Biochemist: A phenylalanine sits on a helix of our target, a bacterial response regulator, in a site it shares with a glutamate and several arginines. The binder facing it is a 73-residue minibinder.

The target is: MKNVFFIHWEPEECEQFAAQISKWGYNVISESGQQAEACRRVNEMQPDCVVISLRKYVSGGREVGRFIGTNRATKDIPIIYMDGPRDTRRDRIAEILPDALFSAIQDLEATLGEVLGGKS

The starting binder is: SNDEMLLAILRTLRKAVRATREALERIQNQYDAIPDKQSPEGKAKSKEFYDTPAILFSLQKMIAETEAARRAQ

Backbone model:
Amino acid sequence: MKNVFFIHWEPEECEQFAAQISKWGYNVISESGQQAEACRRVNEMQPDCVVISLRKYVSGGREVGRFIGTNRATKDIPIIYMDGPRDTRRDRIAEILPDALFSAIQDLEATLGEVLGGKS
Amino acid sequence: SNDEMLLAILRTLRKAVRATREALERIQNQYDAIPDKQSPEGKAKSKEFYDTPAILFSLQKMIAETEAARRAQ
Repeated sequence: MKNVFFIHWEPEECEQFAAQISKWGYNVISESGQQAEACRRVNEMQPDCVVISLRKYVSGGREVGRFIGTNRATKDIPIIYMDGPRDTRRDRIAEILPDALFSAIQDLEATLGEVLGGKS
Repeated sequence: SNDEMLLAILRTLRKAVRATREALERIQNQYDAIPDKQSPEGKAKSKEFYDTPAILFSLQKMIAETEAARRAQ
């Protein structure tokens, strides 16, 4: 079973999204409070993938992804940014994290399947 | 003017962000160079490495709030 670390800055919505992702067959760990704690927990847990919601506080999610993607201990963990403005994907994120993916919530199940090896 | 003050605040915060990112890069290199991460030196540097992003994140939040204040006037 693959581990997905999910980040979204509104606690009730974060819990709802995490439950949805869990129904797709993933073990989901989530953070909705502190950017620095998300960074520490990703390092400690070494998930198979990190999903960062850009539905709220886009710059906060972007900077967490930058830390994870440039930290030697976690830079090889796939990052998916979920939703958010299109311009964040094109300018800074693409330059700094060329392997990061972007997915709308309605496409996330398919994106996770591709990233985590759609093999059985 | 109020807008002029907000712009000065943004300039200061953006400089601090750049400085903090440079510090974070140096701290990461120092941490990676420590052979025993569980030594007192390794543990202290690890704490510094994971504490520094909190500073960066706080500065980024202040930038976002200041930008929002400029848009509201």

How do they meet?

Structural biologist: That phenylalanine is the target's Phe67, and the binder surrounds it with Leu24 from its first helix and Phe49, Tyr50 and Pro53 from its second. Every structure and outcome we discuss is computed, and none is measured.

Biochemist: With the starting design as the current lead, does the Q60R variant show enhanced affinity?

Structural biologist: No, predicted affinity is greatly diminished. Gln60, on the binder's second helix, rests against the target's Glu63. With arginine there, the model cannot place the binder reliably. A positive charge might seem to suit a glutamate, but the target's Arg66 is nearby and could repel it.

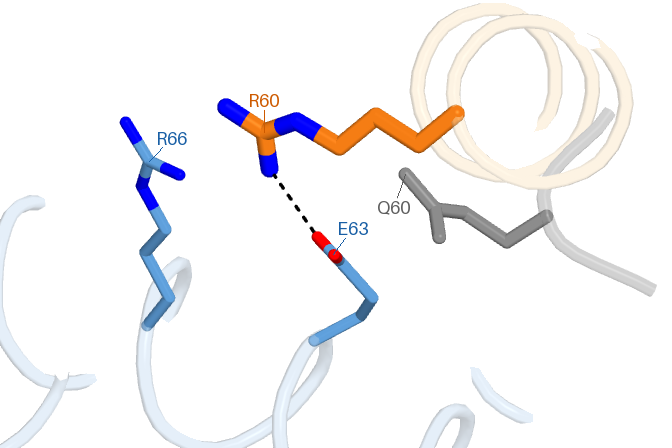
Q60R near the target's Glu63 and Arg66, with the old side chain gray, the new one orange and target residues blue. The close-ups each come from a single predicted structure, whose polar contacts are dashed; only those that persist from model to model count as bonds in the text.

Biochemist: How would binding shift if the binder took on R21V?

Structural biologist: It would likely weaken. Arg21, on the first helix, forms a salt bridge with the target's Glu63 and lies against Arg66 despite their shared charge. Valine has neither the charge nor the reach, and the binder's placement becomes uncertain. The bridge may help position this particular design.

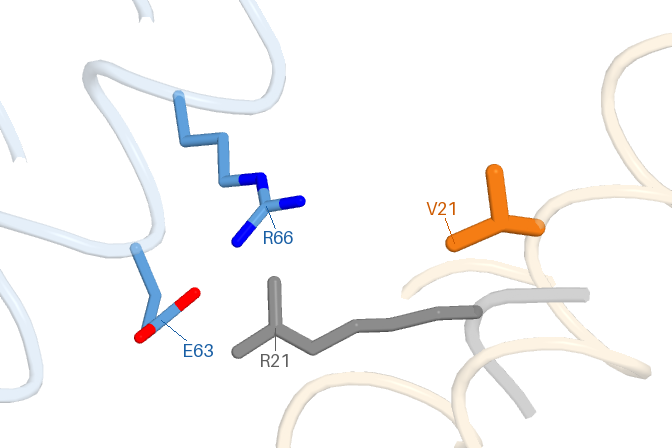
R21V with the target's Glu63 and Arg66.

Biochemist: Does F49Y sacrifice binding strength?

Structural biologist: Yes, predicted strength drops. The binder's Phe49 lies against the target's Phe67 and Asn71. Tyrosine keeps both contacts and adds a hydrogen bond to Asn71, but other interactions disappear, including the salt bridge from the binder's Asp51 to the target's Arg40. Accommodating the hydroxyl may cost more than its bond returns.

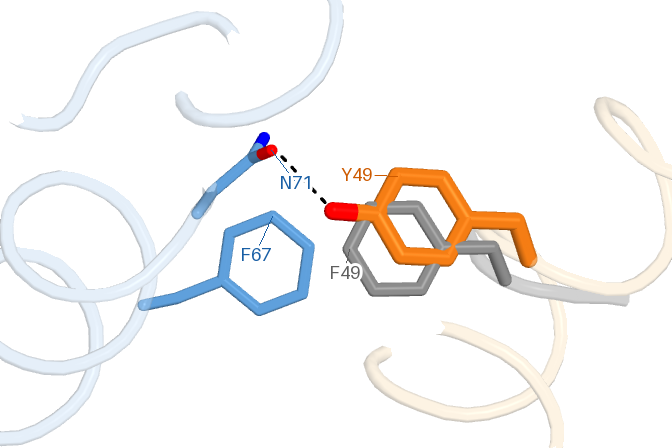
F49Y beside the target's Phe67 and Asn71.

Biochemist: Would you keep the Q60L variant or drop it?

Structural biologist: Keep it; predicted binding improves, and it becomes the current lead. Leucine meets the target's Glu63 as glutamine does, perhaps covering the carbon stem of that side chain better. Meanwhile the binder's Tyr50 reaches the target's Cys39, and the binder's Gln28 trades a hydrogen bond to the backbone of the target's Arg72 for one to Asn71.

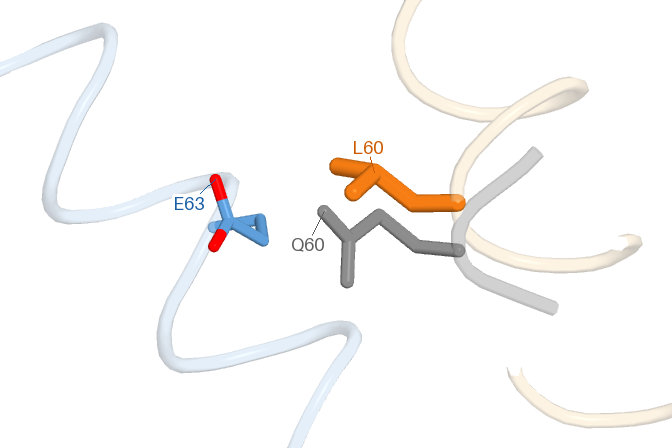
Q60L next to the target's Glu63.

Biochemist: Does Q28H weaken or strengthen binding?

Structural biologist: It weakens it sharply in the prediction. Gln28, on the first helix, faces the target loop carrying Asn71 and Arg72. Histidine still leans on Arg72 but loses the hydrogen bond to Asn71. I suspect its rigid ring cannot aim a polar group where the flexible amide can.

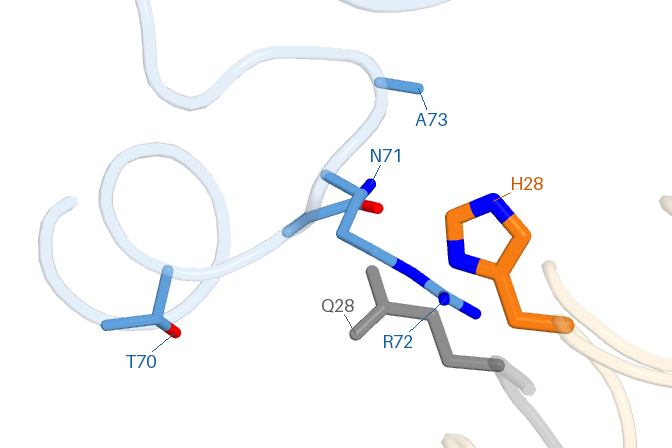
Q28H by the target's Thr70, Asn71, Arg72 and Ala73.

Biochemist: Would you expect K61L to loosen the binder's hold?

Structural biologist: Yes, I expect it to loosen. Lys61, on the second helix, only grazes the target's Tyr57, and leucine does the same, so the contacts don't explain the loss. A charged, flexible side chain may simply suit this edge of the interface better.

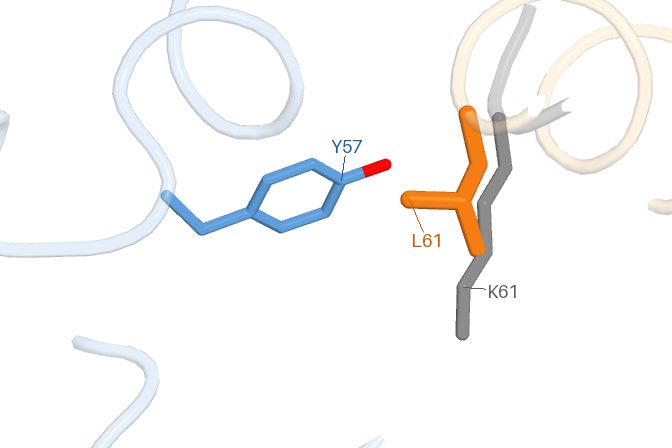
K61L near the target's Tyr57.

Biochemist: Does the R21F variant show enhanced affinity over the current lead?

Structural biologist: No, computed affinity is much diminished. Phenylalanine cannot reproduce arginine's salt bridge with the target's Glu63, and no reliable arrangement of the complex emerges. A bulky nonpolar ring is probably a poor match for the charges of Glu63 and Arg66.

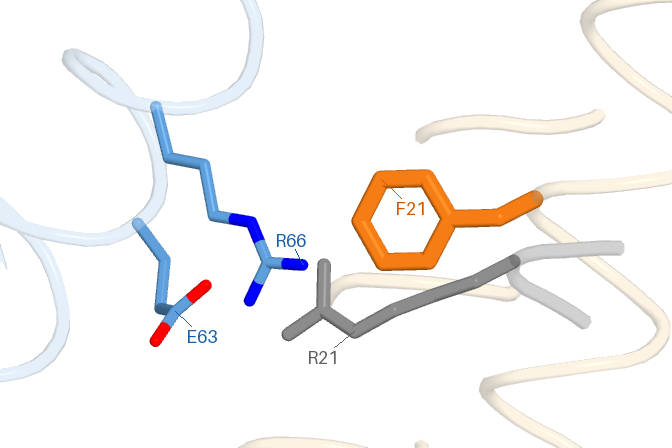
R21F with the target's Glu63 and Arg66.

Biochemist: How would binding shift with A54V?

Structural biologist: It would probably strengthen, so Val54 joins Leu60 in the current lead. Alanine and valine at this second-helix position both just brush the target's Ala36. The extra methyl groups may fill a little space, though the contacts show no clear cause.

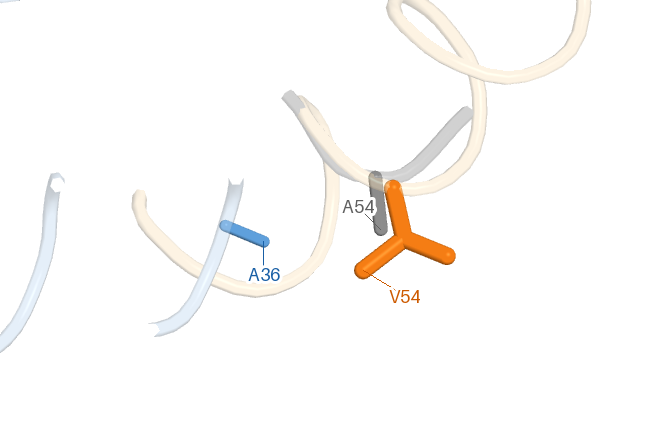
A54V near the target's Ala36.

Biochemist: Does R21Q sacrifice binding strength?

Structural biologist: Yes, a great deal of predicted strength is lost. Arginine reaches the target's Glu63 and Arg66, whereas glutamine, shorter and neutral, makes no lasting contact with the target. In this lead, polarity alone apparently does not replace the salt bridge.

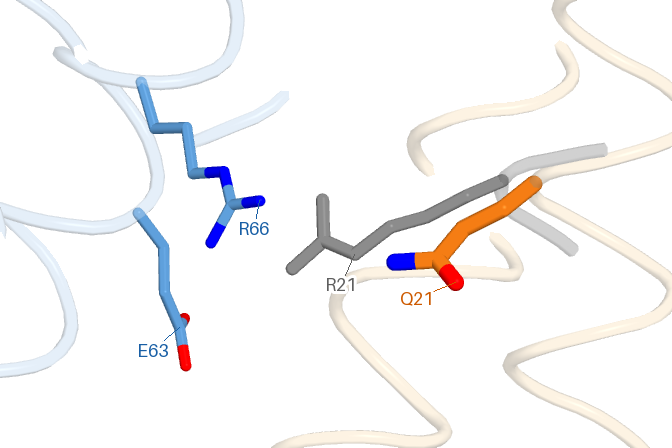
R21Q facing the target's Glu63 and Arg66.

Biochemist: Would you keep or drop L60F?

Structural biologist: Drop it; predicted binding suffers. Phenylalanine sits against the target's Glu63 as leucine does, but the binder's Gln28 swaps its bond with the target's Asn71 for one to the Arg72 backbone. The larger ring may nudge the binder out of position, suggesting that size matters here as well as hydrophobicity.

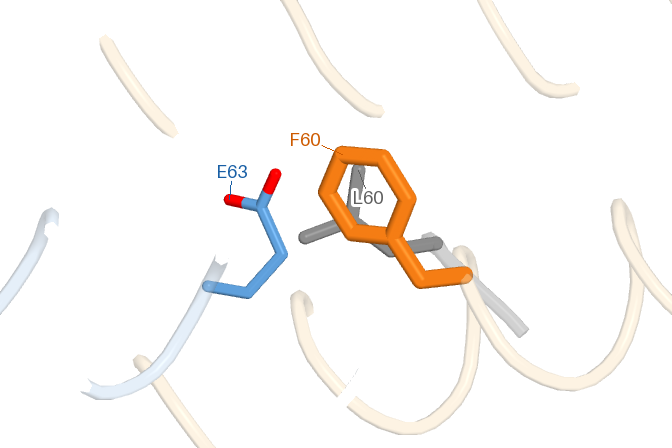
L60F beside the target's Glu63.

Biochemist: Does E25Q weaken or strengthen binding?

Structural biologist: Neither; predicted binding is steady, and the lead keeps Glu25. This first-helix residue forms a salt bridge with the target's Arg72, while glutamine finds no consistent partner. The bridge seems to be worth little, as is common for charge pairs exposed to water.

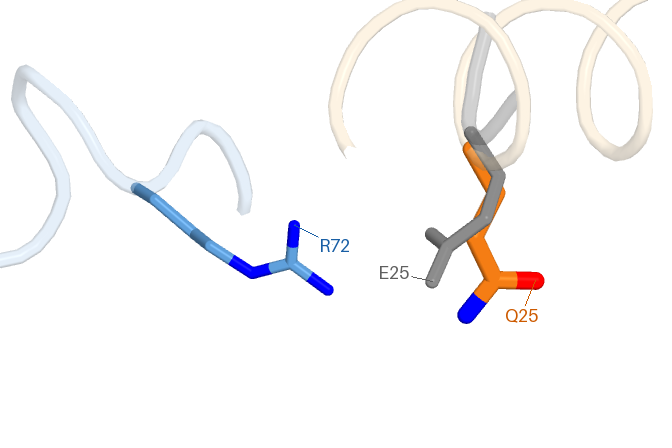
E25Q near the target's Arg72.

Biochemist: Would you expect F49M to loosen the hold?

Structural biologist: Yes, the modelled hold loosens. Phenylalanine sits snugly against the target's Phe67 and Asn71, which methionine only skims. The binder's Gln28 gains contacts with the target's loop, but these apparently cannot make up for the broad face of the ring.

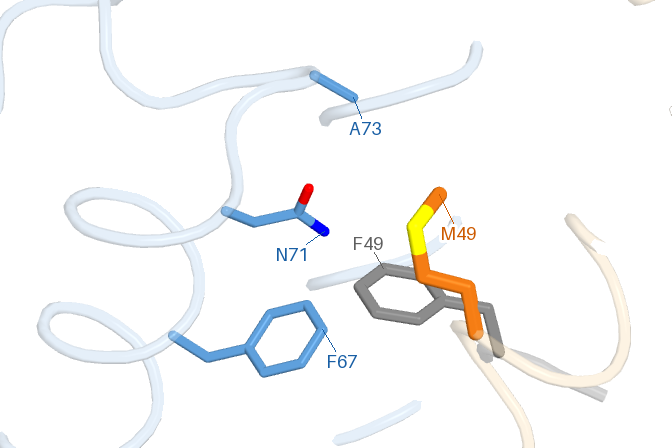
F49M with the target's Phe67, Asn71 and Ala73.

Biochemist: Does the F57N variant show enhanced affinity?

Structural biologist: No, predicted affinity falls steeply. The binder's Phe57, on the second helix, nestles among the target's Gln35, Ala36, Cys39, Glu63 and Val64. With asparagine, the model finds no convincing way to seat the binder. A small polar amide would presumably leave that partly nonpolar patch unfilled.

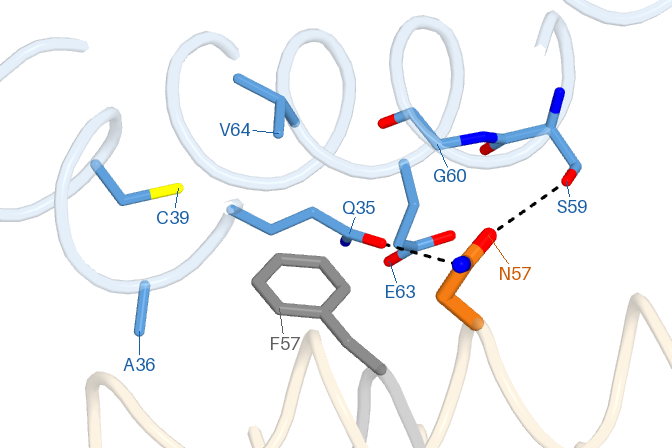
F57N among the target's Gln35, Ala36, Cys39, Glu63 and Val64.

Biochemist: How would binding shift if the binder took on Y50R?

Structural biologist: It would likely weaken. Tyr50 lies across the target's Cys39, Arg40, Asn43 and Phe67, with hydrogen bonds to Asn43 and Asn71. Arginine retains only the contact with Arg40, a like charge. The target's Phe67 also loses the binder's Phe49, meeting Leu56 and Phe57 instead. Tyrosine's pairing of ring and hydroxyl seems better suited to this mixed surface.

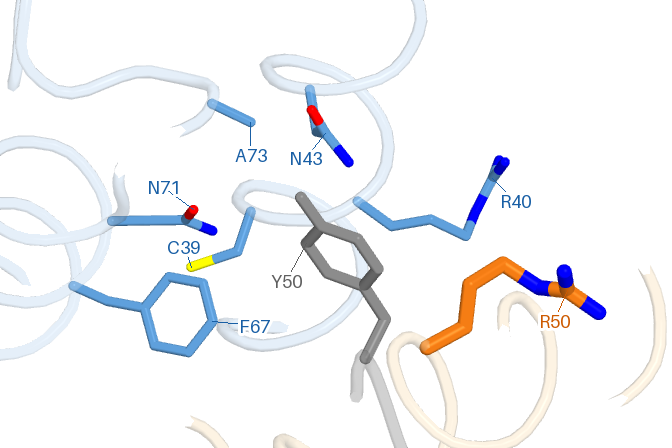
Y50R among the target's Cys39, Arg40, Asn43, Phe67 and Asn71.

Biochemist: Does L60R sacrifice binding strength?

Structural biologist: Yes, heavily, according to the prediction. Arginine keeps leucine's contact with the target's Glu63 and adds a salt bridge to it. However, the binder's Arg21 loses its own bridge to that glutamate, and the new charge sits close to the target's Arg66. Competition and repulsion could account for this, and for Q60R too.

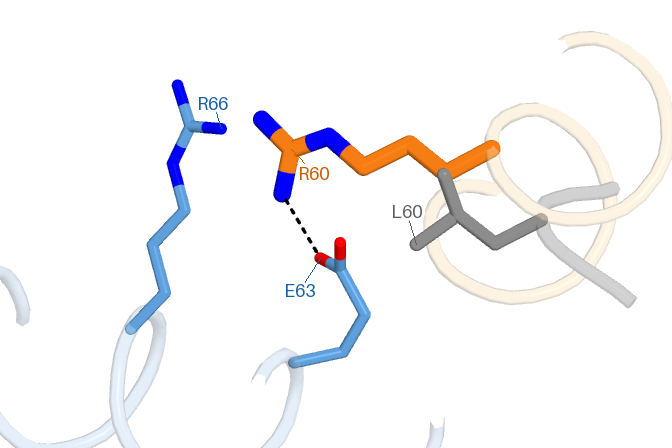
L60R with the target's Glu63 and Arg66.

Biochemist: Would you keep the K61I variant or drop it?

Structural biologist: Drop it; predicted binding suffers badly. Isoleucine, like lysine, makes only glancing contact with the target's Tyr57. Farther off, the binder's Gln28 switches from the target's Asn71 to the Arg72 backbone. Nothing local explains so large a loss, but both leucine and isoleucine fare worse than lysine here.

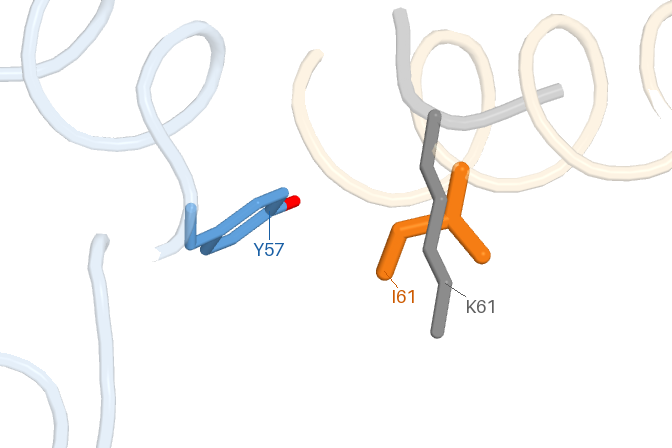
K61I near the target's Tyr57.

Biochemist: Does P53L weaken or strengthen binding?

Structural biologist: It strengthens predicted binding greatly, and the current lead now carries Leu53, Val54 and Leu60. Proline contacts only the target's Phe67, while leucine also reaches Ala36 and Cys39. Some contacts lapse, including the binder's Leu24 with Phe67 and its Phe49 with Asn71. Fuller coverage of the nonpolar patch probably outweighs that, and replacing proline may also steady the second helix by restoring a backbone hydrogen-bond donor.

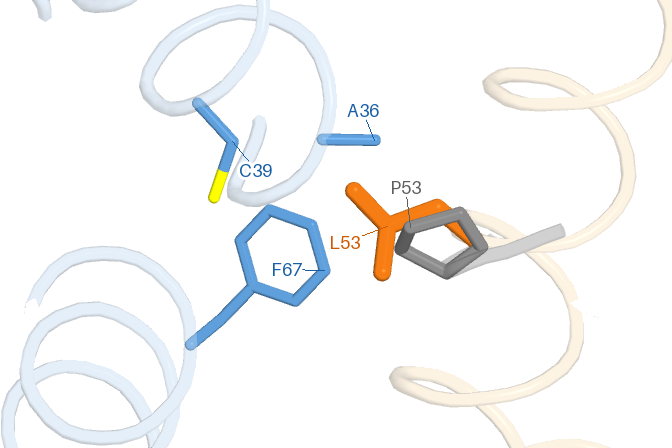
P53L with the target's Ala36, Cys39 and Phe67.

Biochemist: On this lead, would you expect F49M to loosen the hold?

Structural biologist: Yes, I expect it to loosen a great deal. Methionine keeps phenylalanine's contact with the target's Phe67, and the binder's Leu24 and Tyr50 pick up that ring too. But the binder's Gln28 and Asn29 lose their contacts with the target's Arg72. The stiff aromatic side chain may help hold the binder in register with that loop.

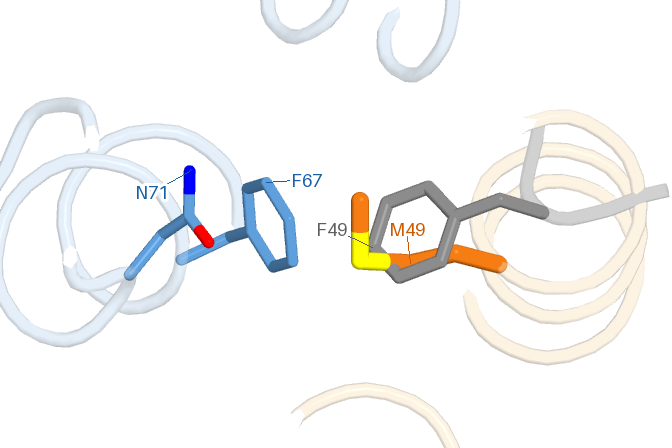
F49M beside the target's Phe67 and Asn71.

Biochemist: Does the R21N variant show enhanced affinity over the current lead?

Structural biologist: No, predicted affinity is comparable, so Arg21 stays. Asparagine gives up the salt bridge with the target's Glu63 and has no persistent target contact, while the binder's Tyr50 regains Cys39. With Leu53 present the bridge may matter less. The other changes at position 21 involve different residues and earlier leads, though, so that remains a guess.

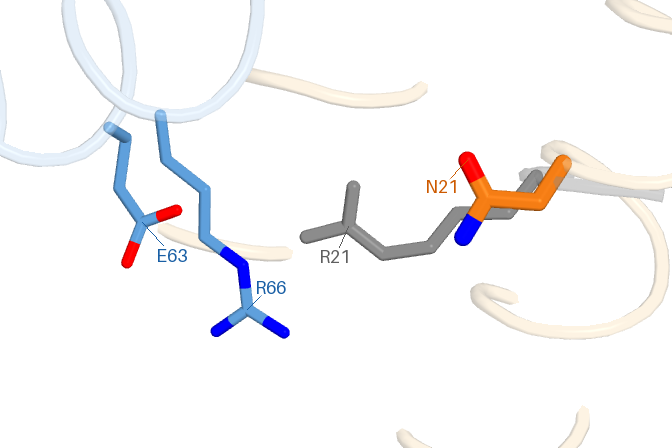
R21N facing the target's Glu63 and Arg66.

Biochemist: Which design comes out best overall?

Structural biologist: The one combining Q60L, A54V and P53L. It is predicted to bind far better than the start, and its interface is modelled with confidence.

Its sequence is: SNDEMLLAILRTLRKAVRATREALERIQNQYDAIPDKQSPEGKAKSKEFYDTLVILFSLLKMIAETEAARRAQ

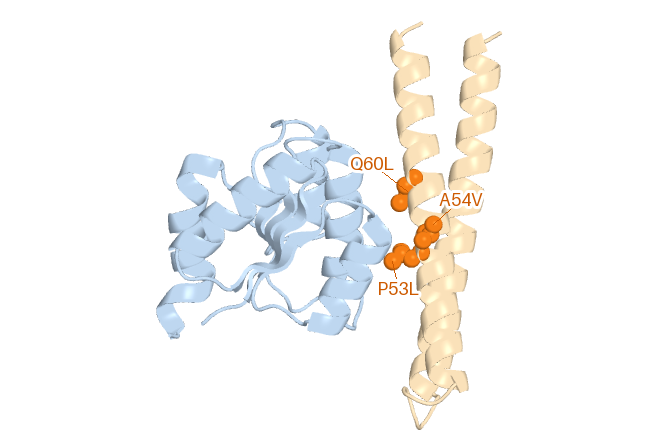
The final complex, with the target pale blue, the binder pale orange and side chains that differ from the start as orange spheres.

Biochemist: So what does this target want from a binder?

Structural biologist: The predictions favor a nonpolar and aromatic face on the second helix. The binder's Phe57 and Leu53 cover the target's Ala36 and Cys39, with Phe57 extending to Val64 and Leu53 to Phe67. Position 49 does best with phenylalanine against the target's Phe67, and position 50 with tyrosine, which lies along Arg40 and hydrogen-bonds to Asn43. Position 60 prefers a medium-sized aliphatic residue beside the target's Glu63, and valine beats alanine at 54.

On the first helix, they favor a glutamine at 28 that can bond to the target's Asn71, with the binder's Asn29 and Asp32 engaging Arg72. The charge at binder position 25 looks dispensable. Arginine is the safest choice at 21, although asparagine matches it in the final design.

They disfavor arginine at binder positions 50 or 60, near the target's own arginines, and a bulky ring at 60. They also count against a small polar residue at 57, tyrosine or methionine at 49, histidine at 28, and leucine or isoleucine in place of Lys61. An added hydrogen bond or salt bridge is no guarantee of better predicted binding here, since it can come at the expense of existing ones.